Client: The target is a Lactococcus prophage protein, possibly one domain of it: MEQKELINFFIKEIENLGYDIQFIPMSNKVIINTHTLQCAINPSLVTPFSLAHDLHHALNKDDCRLRQCDTVSQHESRANIGAILTFWELWLDNDGDYEHFDLFCDVTGCPYEQSWMVVKSKYDEYYNTAI

The starting nanobody, numbered sequentially along its chain, is: QVQLVESGGGLVQPGGSLRLSCAASGFRLGLRSLYWVRQAPGKGPEWLSHMKSVSGSTKYTDSVKGRFTISRDNAKNTLYLQMNSLKPDDTAVYYCVARRGALLNEFYWGQGTQVTVSS

This is the structural model for those sequences.
Amino acid sequence: MEQKELINFFIKEIENLGYDIQFIPMSNKVIINTHTLQCAINPSLVTPFSLAHDLHHALNKDDCRLRQCDTVSQHESRANIGAILTFWELWLDNDGDYEHFDLFCDVTGCPYEQSWMVVKSKYDEYYNTAI
Amino acid sequence: QVQLVESGGGLVQPGGSLRLSCAASGFRLGLRSLYWVRQAPGKGPEWLSHMKSVSGSTKYTDSVKGRFTISRDNAKNTLYLQMNSLKPDDTAVYYCVARRGALLNEFYWGQGTQVTVSS
Repeated sequence: MEQKELINFFIKEIENLGYDIQFIPMSNKVIINTHTLQCAINPSLVTPFSLAHDLHHALNKDDCRLRQCDTVSQHESRANIGAILTFWELWLDNDGDYEHFDLFCDVTGCPYEQSWMVVKSKYDEYYNTAI
Repeated sequence: QVQLVESGGGLVQPGGSLRLSCAASGFRLGLRSLYWVRQAPGKGPEWLSHMKSVSGSTKYTDSVKGRFTISRDNAKNTLYLQMNSLKPDDTAVYYCVARRGALLNEFYWGQGTQVTVSS
């Protein structure tokens, strides 16, 4: 599945949740406001991962409502893991495998090292603990 | 809270048609592998149809190929099974099923809807 098709799919999913989409040059890749239902996208920077990351926050109501909900790195790490697992599910469902992990990252925009740690630990958990 | 609710089952004559619906809440259907599964009394579950996440590519078991059509409406977050040319052997409880996890064979199941094909 091509990156452009994934981007368009996730934009449509955000619209289906009631968001208005605007394409804006800005420093961020994607900004979602769950109160106003506005979604701003930088068309030059956006990746499927950046869309899914912010969608994960919106769907799970993960926005940090308290200044002390930090753990900004932990909160972002959980959102990254959620997006990686979402895309890995899509990858396996569309005949993807571990041998083409580099292609997975290129198509989705998922960060290579974090994605590998997440994916490998789930694979090892399934096969190693089942033994 | 994840929920799948089937509807559209009922009594139908042989050769008739039914359309089953499955409304999902708590997740986006387009992001999951989706299935229709049926279970006749005293038999094991039969996995009838599969729709891949995103692309929506479909596969069918031989017993329903050409008669049943799986489809989804992402805007309504709803999965469908169009069943044509129904036979008495199609009598079963029909379940909407969504894959839960990427690396584990875990699934969300609906409660099922009864389809009875009888003259």

Consultant: Every structure and binding effect here is computed; none is measured.

Client: Consider R28L/K52H. Does it raise, lower, or preserve binding?

Consultant: Lowers it sharply, by prediction. The binder's Arg28 in CDR1 and Lys52 in CDR2 form salt bridges with target Glu13 and Asp95, respectively. Leucine is uncharged and histidine mostly so, which probably costs both bridges, though the variant cannot be placed reliably.

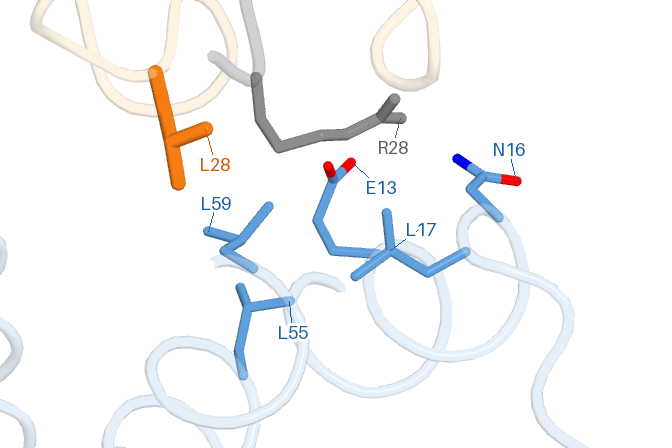
R28L near target Glu13, Leu17 and Leu59, with the old side chain gray, the new one orange and target residues blue. In every panel, a dashed line is a polar contact in that particular model; the text follows the consensus of the predictions, so the two can differ.

Client: Would R28S/G101R bind better or worse than the working design?

Consultant: Worse, the prediction says. Serine lacks Arg28's charge and its reach to target Leu17 and Leu59. The binder's Gly101, in CDR3, only grazes target Glu89. The new arrangement is uncertain, so this pair alone cannot assign blame.

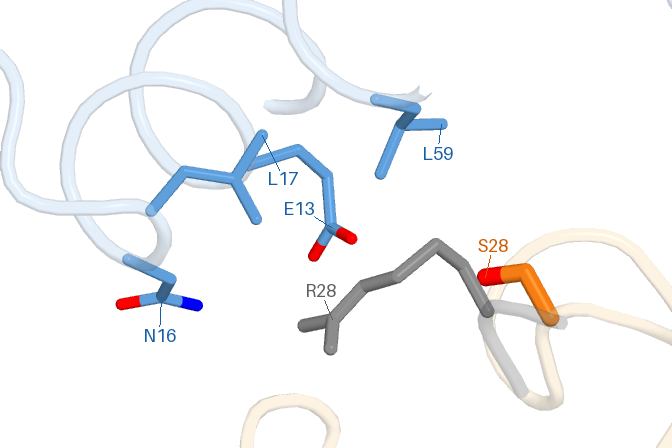
R28S near target Glu13, Leu17 and Leu59.

Client: I'm worried V54S/L103F might wreck binding. Should I be?

Consultant: Yes, binding is predicted to worsen. The binder's Val54 rests against target Met1, Phe9 and Leu90, and its Leu103 against Trp88, Leu92 and Lys122. Serine may be too small and polar, or phenylalanine too bulky; no dependable structure settles it.

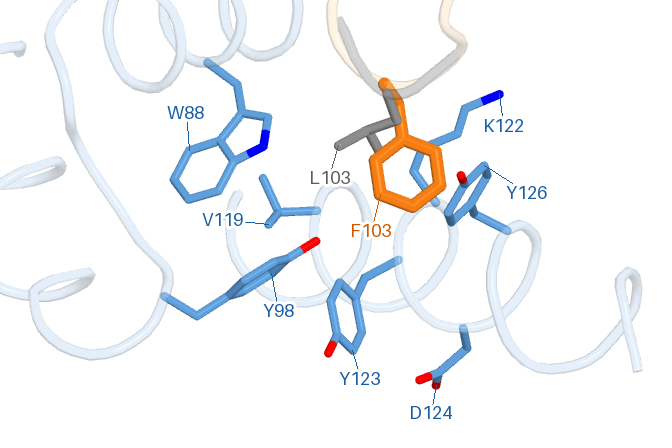
L103F laid onto the earlier pose, near target Trp88 and Lys122.

Client: What does R28Y/S53K do to binding?

Consultant: It lowers predicted binding greatly. Tyrosine cannot keep the salt bridge to target Glu13. The binder's Ser53 hydrogen-bonds to target Asp93 through backbone and side chain, a close fit that long lysine may spoil despite its complementary charge. The variant's position is unresolved.

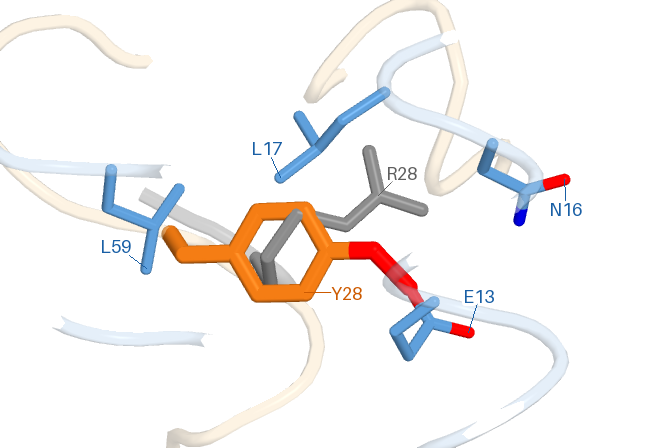
R28Y near target Glu13 and Leu17.

Client: Is K52S/S53F better or worse?

Consultant: Far worse, as modelled, with no trustworthy placement. These CDR2 mutations remove the charge facing target Asp95 and the hydroxyl bonding to Asp93, probably leaving that acidic patch short of partners.

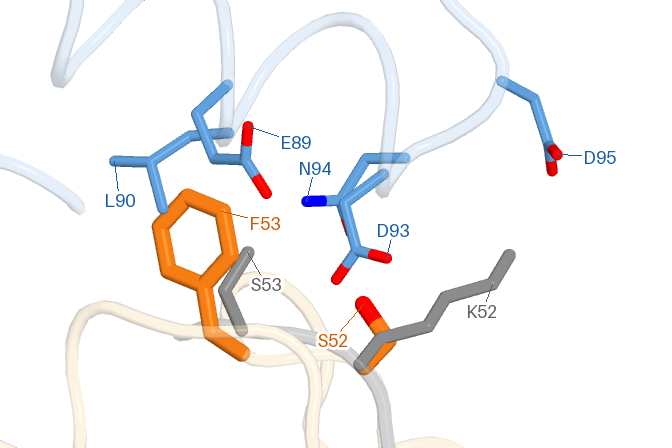
K52S/S53F laid onto the earlier pose, near target Asp93 and Asp95.

Client: Should I worry about G101R alone?

Consultant: No, it is predicted to enhance binding, and it enters the working design. Arginine still only brushes target Glu89, though its charge may suit the acidic surroundings. Elsewhere, the binder's Ser33 gains a backbone hydrogen bond to target Asp93 and Val54 reaches target Glu5 and Leu6, while contacts with target Leu17 and Lys122 lapse. This points to R28S as the liability in the earlier pair.

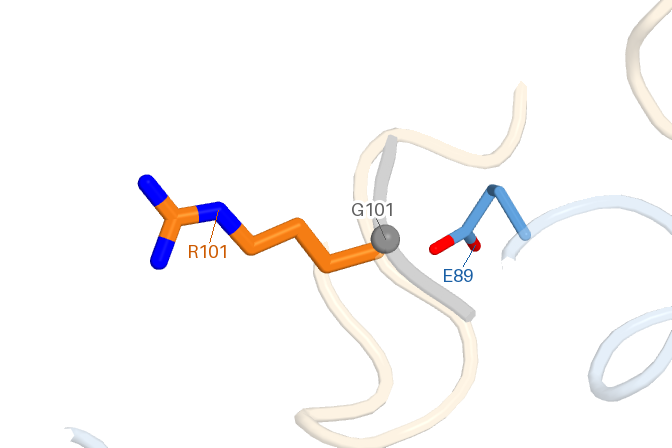
G101R near target Glu89, with the old binder laid onto the new pose.

Client: Consider R99F/L103K. Does binding rise, fall, or hold?

Consultant: It falls steeply in the prediction. In CDR3, Arg99 bridges to target Asp93, and Leu103 now lies against target Tyr123 and Tyr126. Removing a paired charge and adding one beside aromatic rings could each hurt, but the new contacts are unknown.

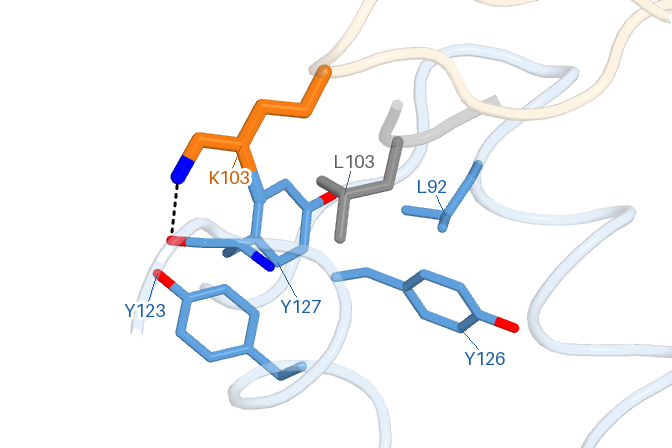
L103K near target Tyr123 and Tyr126.

Client: Would L103V fare better or worse?

Consultant: Predicted binding is worse. Valine keeps target Tyr126 and touches Leu92 but loses Tyr123, and the binder's neighboring Leu104 loses Tyr126. Leucine's length and shape seem to matter, beyond being hydrophobic.

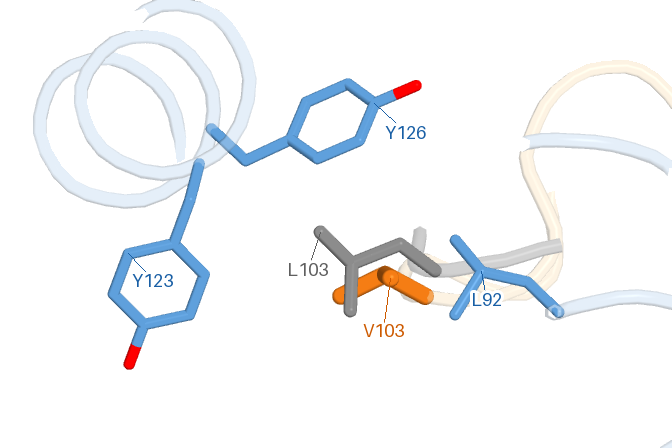
L103V near target Leu92, Tyr123 and Tyr126.

Client: Might V54Y/A102R damage binding?

Consultant: No, binding is expected to improve, and both mutations carry forward. Tyr54 keeps target Leu6 and Phe9, trading Glu5 and Leu90 for Met1 and Asn94. Arg102 retains alanine's backbone hydrogen bond to target Glu89 and forms a salt bridge to Asp93, as the binder's Arg99 loses its own. Binder Lys52 also regains its bridge to target Asp95. The credit cannot be divided between the mutations.

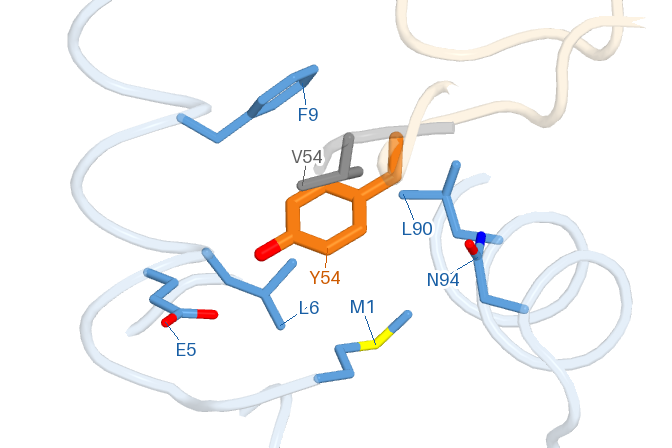
V54Y near target Met1, Leu6, Phe9 and Asn94.

Client: Does R28P/L31K raise, lower, or preserve binding?

Consultant: Lowers it drastically, by computation, leaving the binder's position uncertain. Proline gives up the bridge to target Glu13. The binder's Leu31 nestles among target Phe10, Thr86 and Leu90, a largely nonpolar site where burying lysine's charge is probably costly.

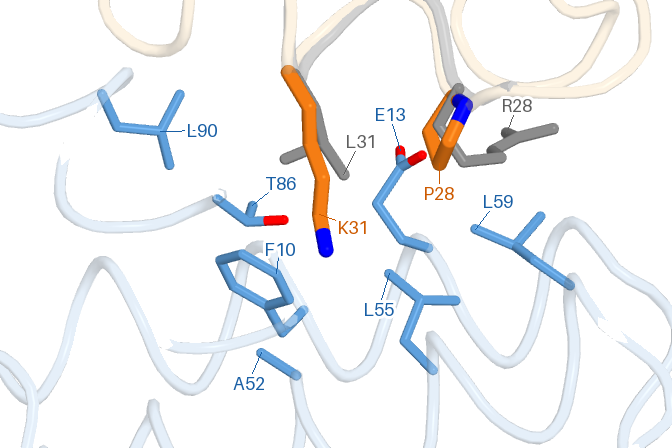
R28P/L31K laid onto the earlier pose, near target Phe10, Glu13 and Leu90.

Client: How does R28I/Y54G compare with the working design?

Consultant: Much worse, by prediction. Isoleucine cannot pair with target Glu13, and glycine has no side chain to cover target Met1, Leu6 and Phe9. Either loss could matter; no convincing complex emerges.

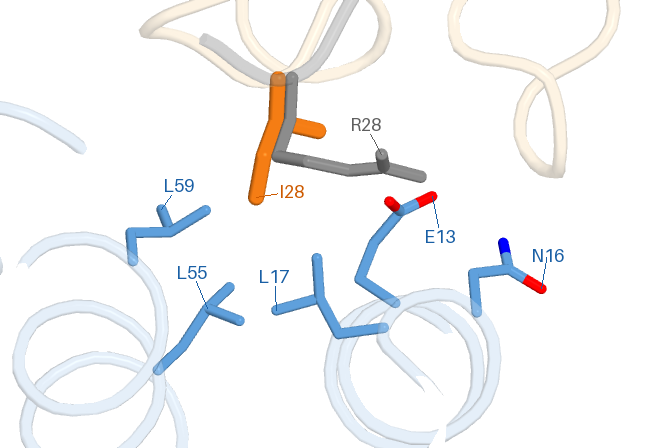
R28I near target Glu13 and Leu17.

Client: I'm uneasy about K52L/Y54R. Should I be?

Consultant: Yes, predicted binding drops heavily. The pair removes a positive charge beside target Asp95 and adds one by hydrophobic Leu6 and Phe9. Net charge is unchanged, so its location plausibly matters, although the new geometry is unclear.

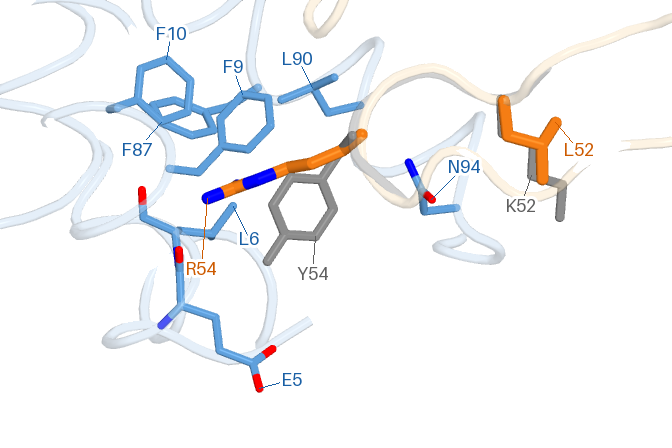
K52L/Y54R laid onto the earlier pose, near target Leu6, Phe9 and Asn94.

Client: Consider K52Y/Y54N. What happens to binding?

Consultant: It falls a long way in the prediction, again without a credible placement. Tyrosine cannot replace lysine's bridge to target Asp95, and small, polar asparagine probably covers target Leu6 and Phe9 poorly.

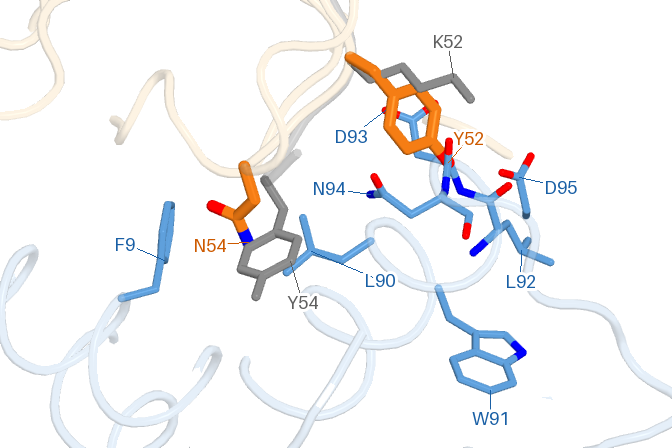
K52Y/Y54N laid onto the earlier pose, near target Phe9, Asn94 and Asp95.

Client: Would R28K/S53P be better or worse?

Consultant: Far worse, as computed. Lysine keeps the charge facing target Glu13, albeit with shorter reach. Proline lacks both the hydroxyl and the backbone NH of Ser53, which now hydrogen-bonds to target Asp93 and Asn94. I suspect proline, but the structure is uncertain and lysine is not cleared.

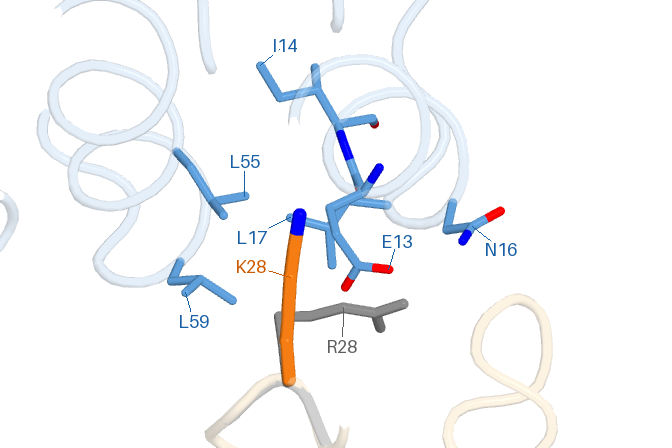
R28K laid onto the earlier pose, near target Glu13 and Leu17.

Client: Could Y54F/L104I wreck binding?

Consultant: No, it seems to leave predicted binding about the same, and the working design stays. Phe54 keeps target Met1, Leu6 and Phe9, exchanging Asn94 for Glu5, so tyrosine's hydroxyl looks dispensable. Neither leucine nor isoleucine at binder position 104 touches the target consistently.

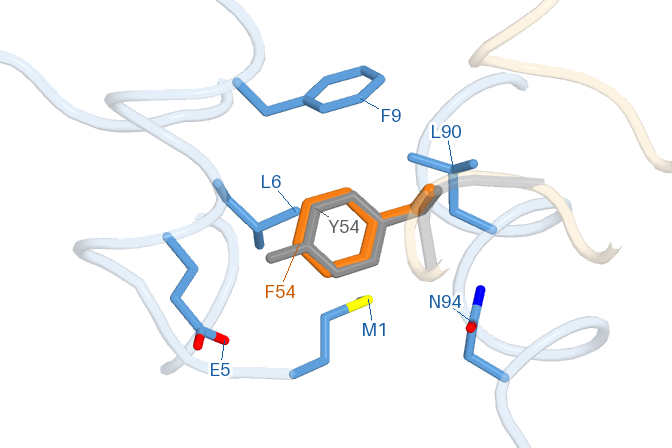
Y54F near target Met1, Glu5, Leu6 and Phe9.

Client: Does L31F/S33A raise, lower, or preserve binding?

Consultant: Raises it, by prediction, and both join the working design. Phe31 keeps leucine's contacts with target Phe10, Thr86 and Leu90 and adds Phe9, Glu13 and Ile131. Ala33 gives up serine's hydrogen bond to target Asp93, and binder Arg28 trades target Leu59 for Ile131. Fuller packing by the ring is a likely explanation, though neither mutation appears alone.

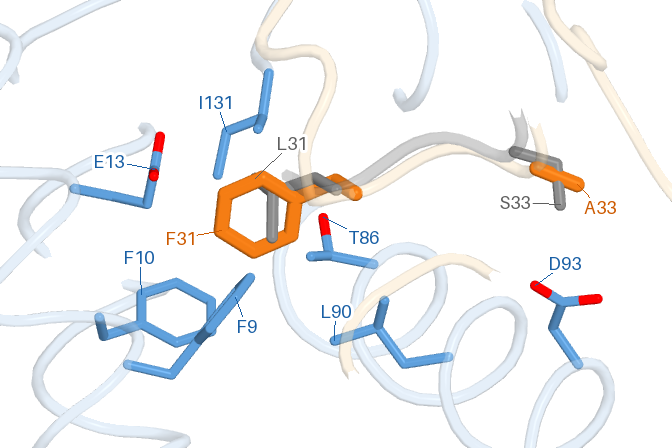
L31F/S33A near target Phe9, Phe10, Leu90 and Asp93.

Client: Would G30P/Y54F bind better or worse?

Consultant: Better, the prediction says, so both are kept. The binder's Gly30 only skims target Phe9 and Leu90, whereas proline sits against Phe9 and Glu13 and may stiffen CDR1. Phe54 retains tyrosine's contacts and adds target Glu5. Y54F's earlier neutral showing hints at proline as the contributor, without isolating it.

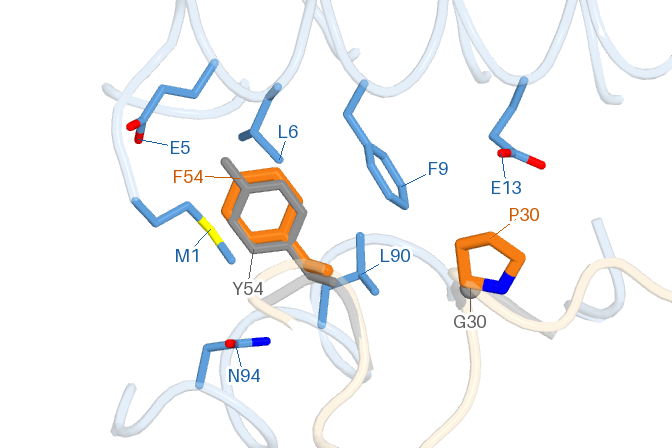
G30P/Y54F near target Leu6, Phe9 and Glu13.

Client: Should S55T/R101D worry me?

Consultant: Yes, binding is predicted to worsen greatly. The binder's Arg101 now forms a salt bridge with target Glu89 and a hydrogen bond to Asp124's backbone. Aspartate finds target Lys122 but puts negative charge beside Glu89, probably causing repulsion. Thr55 also loses serine's hydrogen bond to target Asn94. A few contacts gained elsewhere apparently cannot compensate.

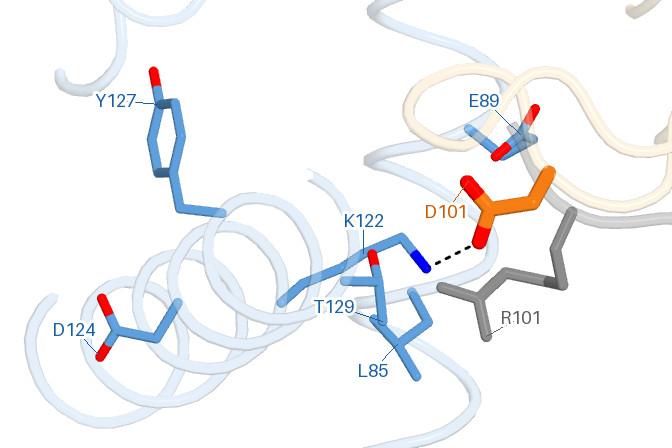
R101D near target Glu89, Lys122 and Asp124.

Client: Which design is best overall?

Consultant: The one carrying G30P/L31F/S33A/V54F/G101R/A102R. It is predicted to bind far better than the start, with a confidently modelled interface: QVQLVESGGGLVQPGGSLRLSCAASGFRLPFRALYWVRQAPGKGPEWLSHMKSFSGSTKYTDSVKGRFTISRDNAKNTLYLQMNSLKPDDTAVYYCVARRRRLLNEFYWGQGTQVTVSS

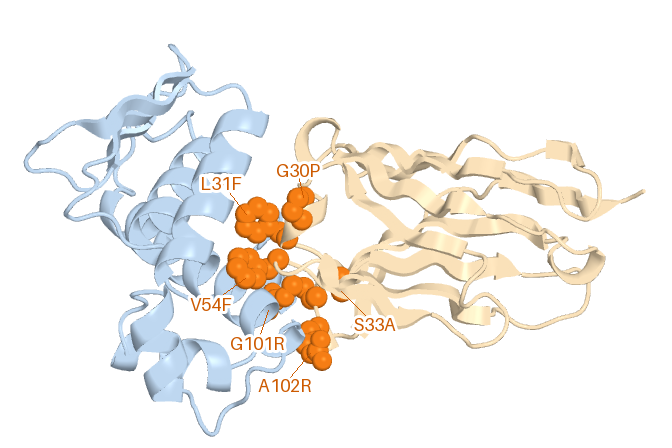
The whole final complex, with the target pale blue, the binder pale orange and side chains differing from the start as orange spheres.

Client: What does this target want from a binder?

Consultant: The predictions favor rings against its hydrophobic helical surface: binder Pro30 by target Phe9, Phe31 among Phe9, Phe10 and Leu90, and an aromatic at binder position 54 over Met1, Leu6 and Phe9.

They also favor positive charges meeting its acids: binder Arg28 with target Glu13, Lys52 with Asp95, Arg101 with Glu89, and Arg102 with Asp93. Small serines at binder positions 53 and 55 supply hydrogen bonds around target Asp93 and Asn94. Leucine is preferred to valine at binder position 103, although it is not among the final design's main contacts.

The predictions argue against removing Arg28 or Lys52, replacing Ser53 with bulky residues or proline, putting charge at 31, making 54 tiny or strongly polar, and placing an acid at 101. Most of these warnings come from paired mutations, so each individual one remains an inference.